# Fitting a minibinder to a basic patch on a Nonomuraea SCP domain

A surface rich in lysine and arginine poses an awkward chemical problem. Those side chains are charged at the tip, greasy along the stem and flexible throughout. At this site on an SCP domain-containing protein from Nonomuraea, they surrounded small hydrophobic residues and exposed backbone, all of which a binder had to accommodate together.

Target sequence: MRRPLGLLAATTALATITAPASPARAVTASASSAAKVGSAQENEVVRLVNVRRAKKKGCRALKHHPQLHRAARGHSTDMAEQGYFAGTSRDGRSLTDRIEEAGFTGGTSFAENIAKGQRTPAQVVQAWMNASSTKPAIMNCRFTFIGVGAVKDSDGAIYWTQTFAAR

The starting minibinder, 83 residues long, faced the site with a set of beta strands: MRRRDEPRRVEAKEYEYERRGRRYDIMIIMFYDEDDELPIFAVVWEDGDDQVYYDKRRIREDENGREVFREFERRARRVVRRR

Here is the predicted structure of the unmutated complex.
């Protein structure tokens, strides 16, 4: 039985070091002029979600959207700073309230998964894929955008949020 | 077959182009999934929003993965050139 390989390696910098020998390293084509949406960990979640979705006929890849990322990171920050774990914010805001406050418009459906304590993108994506309550959002082929937030609390536990939208 | 003692890296490229006043984001990923398949996909978004290209398949055992990856990259770049 084969195991899935671990992490994706991606760079956006101009590389002048040795050419890759085998699949061990990708060579970047050019330096990006725009900042990436989200952190390396957050973008690794997006890539791993897209790998899972690629196995399902009819699912498109999700674009990491800056406004959904802002909503997701804001929710992870709120949970981490205020010490709660719930879909509804401490102050009563719903998922859709957070999306609207982030400026995302034109969405026709939304979903959100949260997790606490997983230490890596691979662990959190696997945990969401293993649970019947969270897997359906990842595998919903109607979604076209995602936002991811990953924020450590003062004890070092990571609060993860993934927010999906169809538009 | 199990590959316990030699982890395989996943190949990924993500970059952007500008063409005729529009931005294009390209993502190409080759990755072992949880079923030990070696899927590859390429996607192109226009202006950070519209997905204008998506292609995916498995890499067969008799194929050179580097060549398939470069073929997917060339096809994705061609999509941008045709816009």
């Amino acid at each position: 039985m084969r195991r899935p390989l671990g992490l994706l390696a991606a760079t956006t910098a101009l590389a002048t070091i040795t050419a890759p020998a085998s699949p061990a390293r990708a060579v970047t084509a050019s330096a990006s002029s725009a900042a990436k949406v989200g952190s390396a960990q957050e973008n690794e979640v997006v890539r791993l979600v897209n790998v899972r979705r690629a196995k399902k006929k009819g699912c498109r890849a999700l674009k990491h959207h800056p406004q959904l990322h802002r909503a997701a990171r804001g929710h992870s920050t709120d949970m981490a700073e205020q010490g709660y774990f719930a879909g509804t914010s401490r102050d009563g805001r719903s998922l859709t309230d957070r999306i609207e406050e982030a400026g995302f418009t034109g969405g026709t459906s939304f979903a959100e998964n949260i997790a606490k304590g997983q230490r890596t993108p691979a662990q959190v994506v696997q945990a969401w894929m293993n649970a019947s309550s969270t897997k359906p959002a990842i595998m919903n082929c109607r979604f076209t955008f995602i936002g991811v937030g990953a924020v450590k609390d003062s004890d070092g536990a990571i609060y993860w949020t993934q927010t999906f939208a169809a538009r | 077959m199990r590959r316990r003692d030699e982890p395989r890296r996943v190949e990924a490229k993500e970059y952007e182009y500008e063409r005729r006043g529009r931005r294009y984001d390209i993502m190409i990923i080759m990755f072992y999934d949880e079923d030990d398949e070696l899927p590859i996909f390429a996607v192109v978004w226009e202006d950070g929003d519209d997905q204008v290209y998506y292609d995916k398949r498995r890499i067969r055992e008799d194929e050179n993965g580097r060549e398939v990856f470069r073929e997917f990259e060339r096809r994705a770049r061609r999509v941008v050139r045709r816009r």

Every structure and outcome here reflects a computational prediction of the interface, and none was measured in a lab. Each trial was built on the best design so far and compared with it.

## Trial 1: Y to I at position 32

The variant with Y to I at position 32 was predicted to bind better, and the change was kept. Neither residue, on the binder's second strand, made a steady target contact. However, the pose shifted, bringing binder P7 against target V51 and R52 and letting binder R9 form a salt bridge with target E44. Any benefit was probably indirect, arising from how the binder sat.

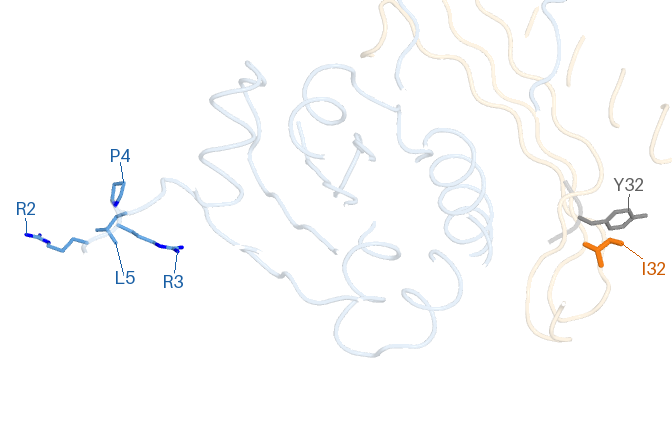
Y to I at position 32, with the old side chain in gray, the new one in orange, and target R2, R3, P4 and L5 in blue. The close-ups each come from a single predicted structure, whose polar contacts are dashed; the description keeps to bonds found in a majority of the models.

## Trial 2: D to V at position 33

Per the model, D to V at position 33 probably lowered affinity, so D33 stayed. This second-strand aspartate had both rested against target K55 and paired with its charge. Valine preserved only the packing. As the binder moved, its E34 also lost a salt bridge to K55, and its Y17 left target A31. The lysine seemed to need acidic partners as well as a surface to lie on.

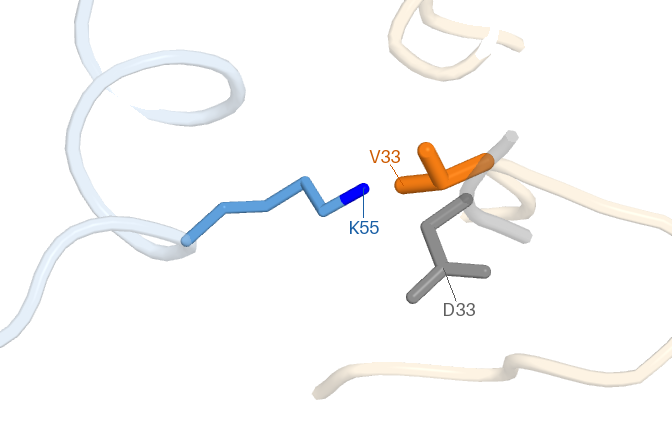
D to V at position 33, beside target K55.

## Trial 3: F to M at position 31

When introduced into this binder, F to M at position 31 impaired predicted binding and was dropped. From the second strand, the ring had spanned target V51, A54 and K55, whereas methionine reached only V51. The altered pose also lost the contacts of binder P7 and R9 and put binder R8 near the like charge of target R52. A broad, rigid ring likely covered this helix end better than a flexible chain.

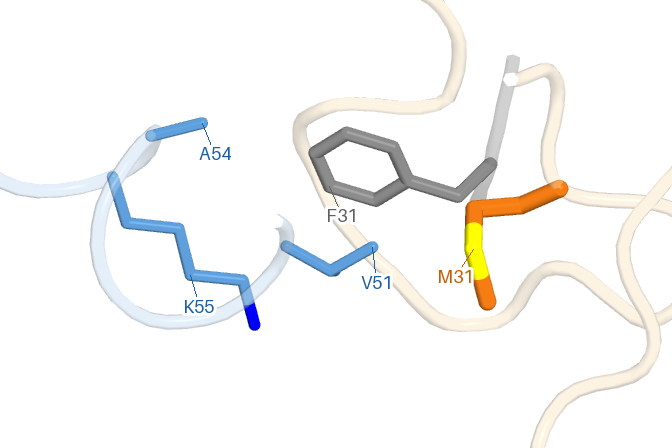
F to M at position 31, with target V51, A54 and K55.

## Trial 4: Q to Y at position 51

The binder was changed from Q to Y at position 51, and a large predicted impairment followed. Glutamine, on the fourth strand, had lain against target R60 and hydrogen bonded to the backbone of target A61. The variant could not be placed reliably. Tyrosine may have been too bulky to reproduce that close backbone interaction, and Q51 was retained.

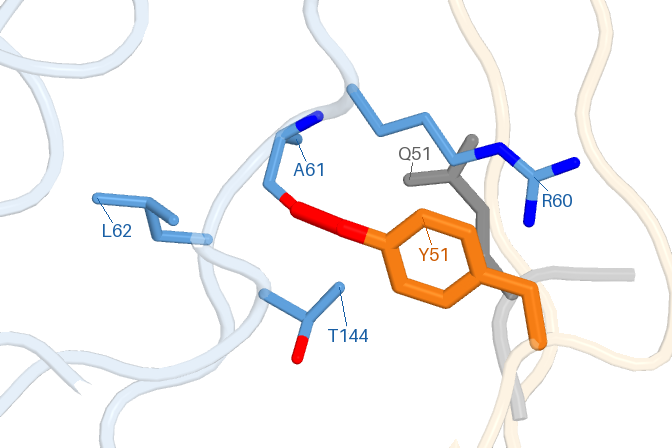
Q to Y at position 51, with target R60, A61, L62 and T144.

## Trial 5: K to E at position 56

For K to E at position 56, computed affinity fell far below that of the best design so far, and the lysine stayed. An extra acid might seem suited to a basic target, but this fourth-strand lysine had hydrogen bonded to the backbone of target A54 and target K56. Glutamate cannot donate such bonds to carbonyl oxygens, which plausibly explains why no dependable pose emerged.

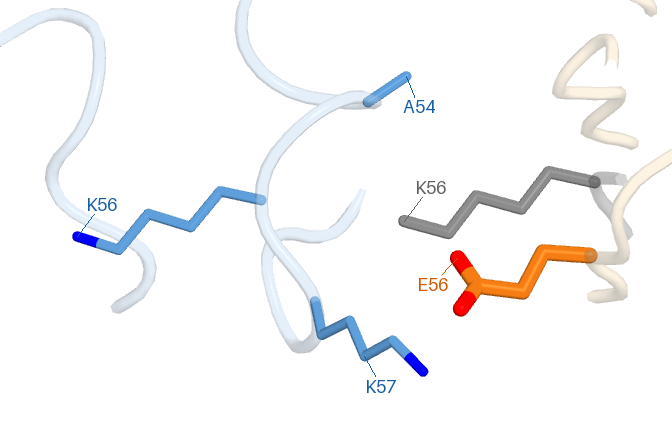
K to E at binder position 56, with target A54, K56 and K57.

## Trial 6: P to D at position 7

With P to D at position 7, the design was predicted to bind far worse, so proline remained. This loop residue had nestled against target V51 and R52, while aspartate found no lasting partner. The binder shifted, losing its R9 bridge to target E44, its D33 packing against target K55 and its K56 bond to the target K56 backbone. Proline probably supplied both a nonpolar surface and useful stiffness.

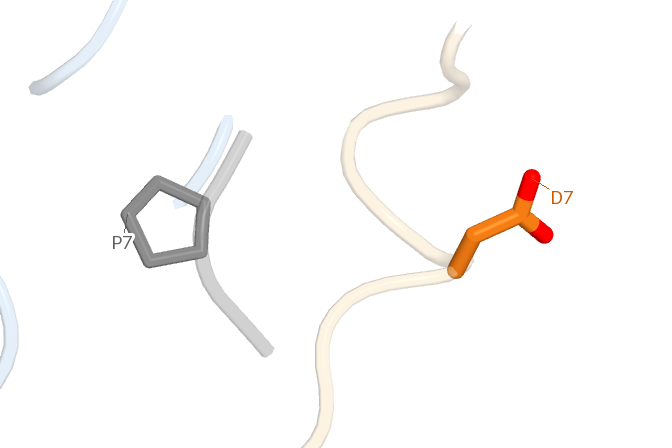
P to D at position 7, with the old binder laid onto the new pose and no target residue near enough to draw.

## Trial 7: R to N at position 9

According to the model, R to N at position 9 sharply lowered affinity, and it was discarded. Arginine had reached from the first strand to form a salt bridge with target E44. The short, neutral asparagine could not form that bridge, but with no trustworthy pose for the variant, the cause of the drop remained uncertain.

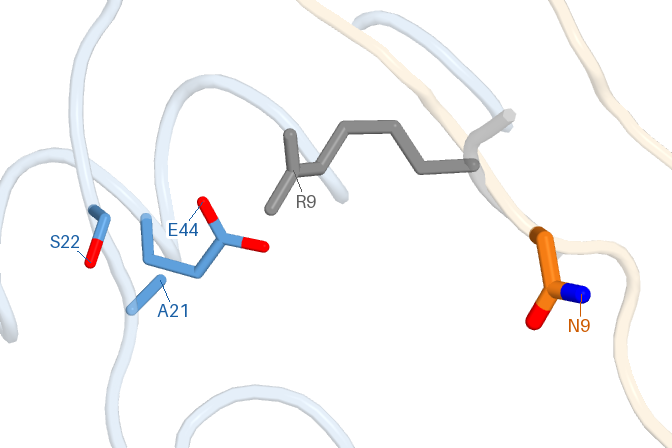
R to N at position 9, with the variant laid onto the earlier pose near target A21, S22 and E44.

## Trial 8: R to V at position 9

Introducing R to V at position 9 greatly improved predicted binding, and it was carried forward. Valine gave up the bridge to target E44 and only grazed target L48 and V51. Losing that bridge therefore could not, alone, explain the asparagine result. Such light contacts hardly account for so large a gain, but valine favors beta strands, unlike asparagine, and may also have suited the nonpolar neighbors.

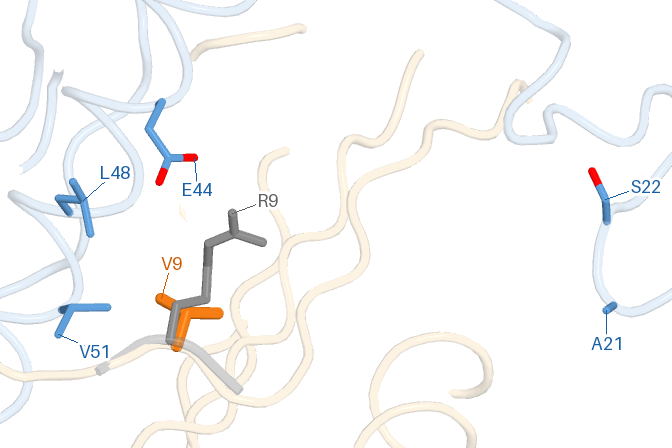
R to V at position 9, with target residues including E44, L48 and V51.

## Trial 9: G to D at position 48

Changing G to D at position 48 had no net effect on modelled binding. The loop glycine had only brushed target K63 and F145. In a shifted pose, aspartate paired with K63, touched target P66 and made a backbone hydrogen bond to target R167. The cost of desolvating an acid or restricting the loop may have offset those additions. Glycine was kept.

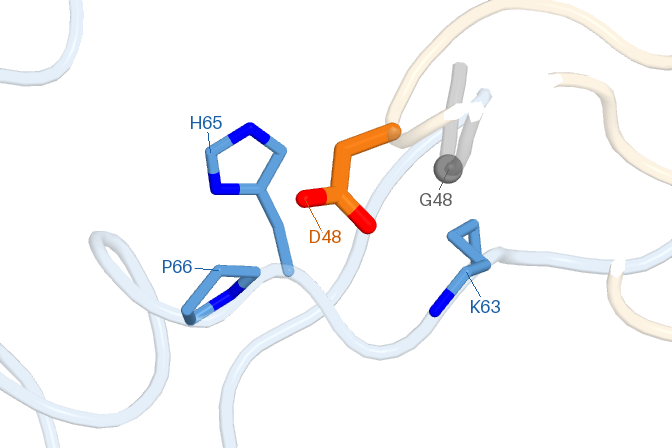
G to D at position 48, with target K63, H65 and P66.

## Trial 10: W to Y at position 45

For W to Y at position 45, predicted affinity fell steeply, and the change was rejected. The third-strand tryptophan had stretched across target A61, L62 and K63, and with tyrosine the model settled on no convincing arrangement. An aromatic ring alone was apparently insufficient, and this target loop may have needed the larger face of the indole.

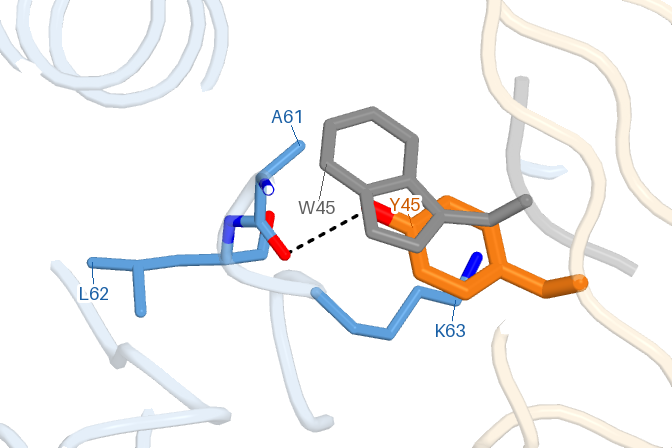
W to Y at position 45, with target A61, L62 and K63.

## Trial 11: V to K at position 9

The variant with V to K at position 9 was expected to bind far worse, so valine stayed. Lysine traded light contact with target L48 and V51 for a salt bridge to target E44, but also approached the positive target R47. The binder repositioned, gaining contacts from its E6, F31 and E34 to target A122, L48 and R52, respectively. Meanwhile, binder P7 left target V51 and R52, and F31 left target A54. Repulsion and disturbed packing probably outweighed the gains.

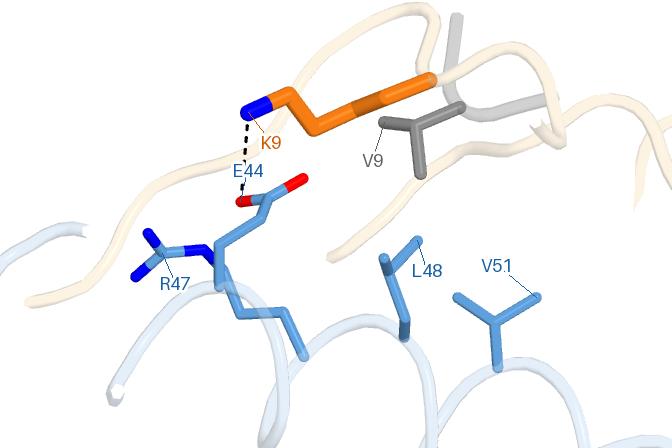
V to K at position 9, with target E44, R47, L48 and V51.

## Trial 12: E to Q at position 16

Per the model, E to Q at position 16 probably did not alter affinity, and it was not adopted. The first-strand glutamate had skimmed target A35. Glutamine lay against target A34, with a hydrogen bond between its backbone and that of target S32, while binder D35 gained a bridge to target K55. The contacts did not explain why no benefit followed.

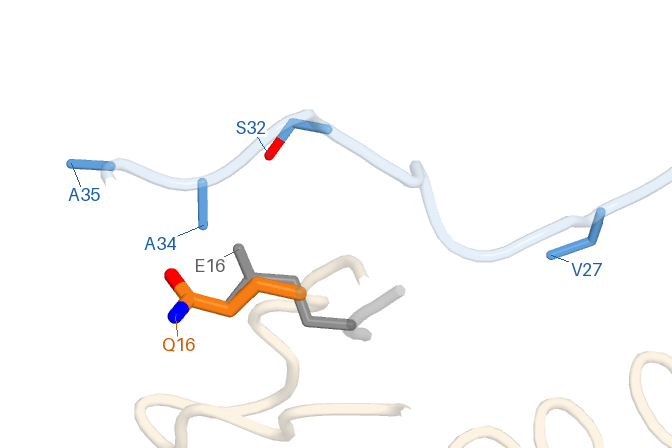
E to Q at position 16, with target V27, S32, A34 and A35.

## Trial 13: E to Q at position 14

In this binder, E to Q at position 14 impaired computed binding, so E14 was retained. Its salt bridge from the first strand to target R47 dwindled to a glancing contact, and the pose moved. Because glutamine is nearly the same size as glutamate, the missing charge was the likely cause. Unlike E16, this acid had a positive partner to lose.

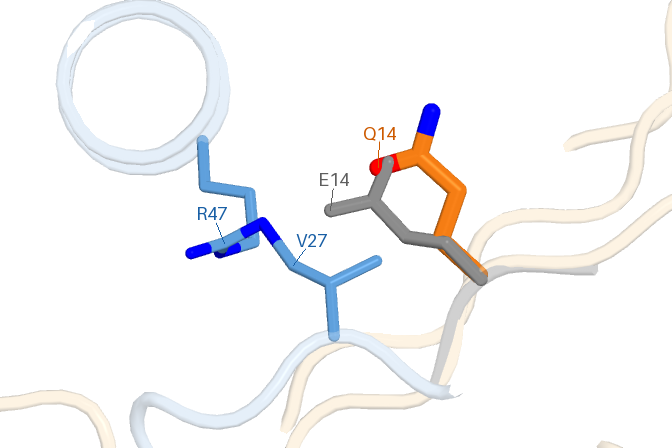
E to Q at position 14, with the old binder laid onto the new pose near target V27 and R47.

## Trial 14: P to R at position 39

The change of P to R at position 39 brought a predicted enhancement and was kept. Proline, on the third strand, had no persistent target contact. Arginine lay against target K55 despite their like charges. In the new pose, binder D35 bridged to K55 and binder Y54 met target R60 and A61, although binder F31 lost contact with K55. Nearby binder acids may have tempered the repulsion, and removing proline may have regularized the strand.

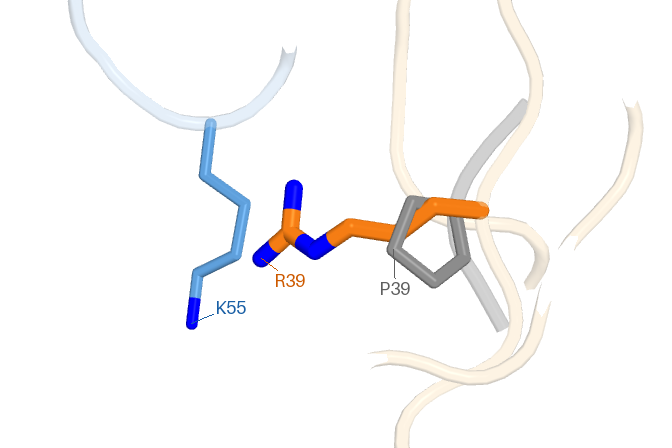
P to R at position 39, beside target K55.

## Trial 15: D to R at position 5

With D to R at position 5, the design was predicted to bind about the same, and aspartate stayed. It had made only faint contact with target R52 and Q126, and arginine made nothing steady after the pose shifted. Tolerance of a charge reversal suggested that this loop position contributed little.

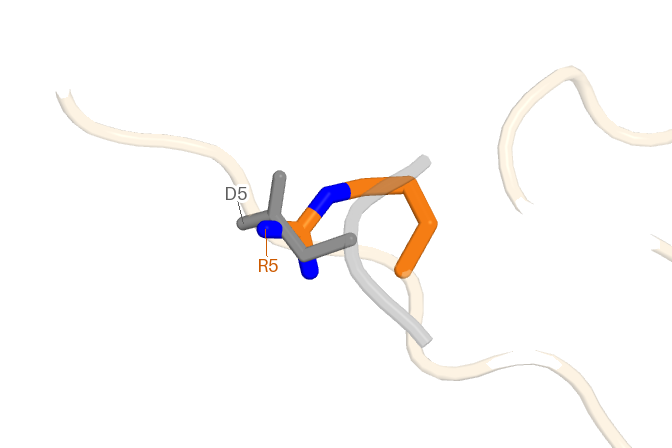
D to R at position 5, with no target residue close enough to show.

## Trial 16: E to K at position 6

The model indicated that E to K at position 6 left affinity essentially unchanged, and it was not taken forward. The loop glutamate had leaned on target Q126, while lysine, in an adjusted pose, just brushed target R52 and Q126. With no salt bridge at stake, charge seemed to matter little here.

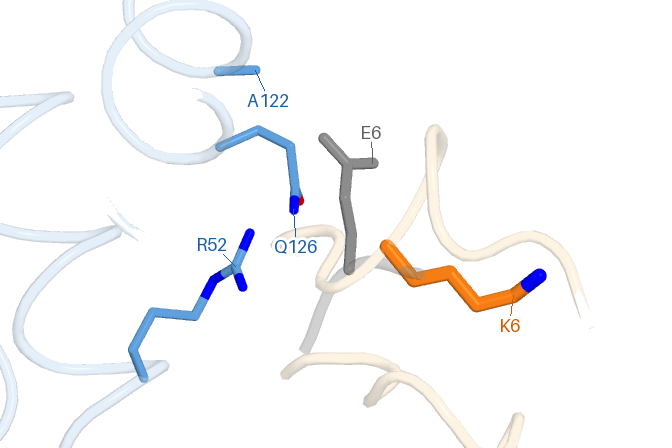
E to K at position 6, with target R52, A122 and Q126.

## Trial 17: E to S at position 6

Once introduced, E to S at position 6 had no appreciable effect on predicted binding, so glutamate remained. The pose shifted, and packing against target Q126 gave way to hydrogen bonds from serine's backbone and side chain. Such bonds may merely have replaced others made with water.

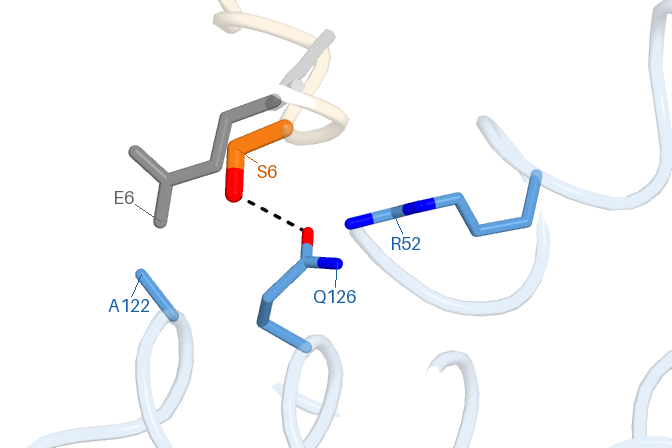
E to S at position 6, with target R52, A122 and Q126.

## Trial 18: A to N at position 12

Changing A to N at position 12 produced no net difference in computed binding, and alanine was kept. On the first strand, it had scarcely reached target R47. Asparagine made fuller contact as the binder shifted, but offered no complementary charge, which may be why it added little.

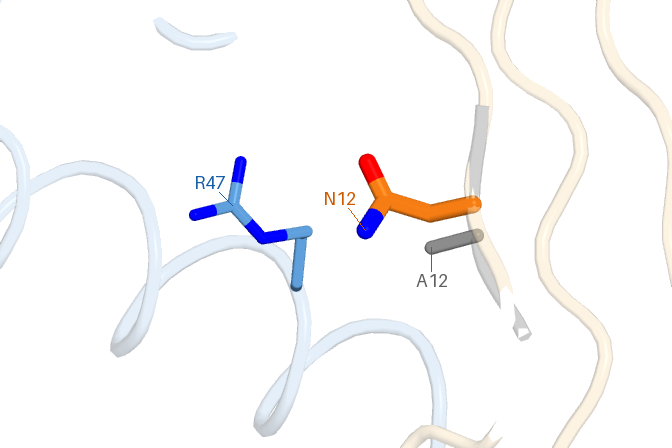
A to N at position 12, beside target R47.

## The overall best design

The best design combined Y to I at position 32, R to V at position 9 and P to R at position 39. It was predicted to bind far better than the start, with a confidently modelled interface.

Final sequence: MRRRDEPRVVEAKEYEYERRGRRYDIMIIMFIDEDDELRIFAVVWEDGDDQVYYDKRRIREDENGREVFREFERRARRVVRRR

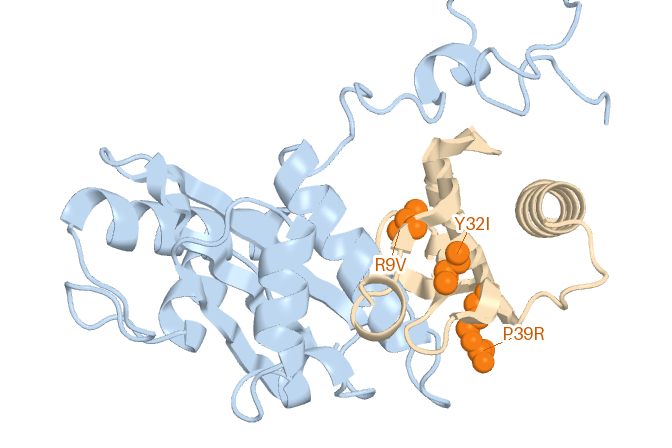
The whole final complex, with the target in pale blue, the binder in pale orange and side chains that differ from the start as orange spheres.

## What this target wants from a binder

The predictions favored broad aromatic side chains, with binder F31 over target V51 and A54 and binder W45 across target A61 to K63. They also favored proline at position 7 against target V51 and R52. Binder I29, F41, V43 and Y54 added packing but were never varied.

Acids were preferred where they had a definite partner, as with binder E14 at target R47 and binder D33, alongside E34 and D35, at target K55. Binder D25 and D49 bridged to target K63 and R167, though their importance went untested. Exposed target backbone was best served by the hydrogen bonding of binder Q51 and K56. Valine at position 9, isoleucine at 32 and arginine at 39 were also favored, possibly through strand shape and pose.

The predictions argued against shrinking the aromatics at 31 and 45, neutralizing E14 or D33, putting a bulky ring at 51, placing acids at 7 or 56, and using asparagine or a basic residue at 9. The changes tried at 5, 6, 12, 16 and 48 made little predicted difference, even when they added contacts.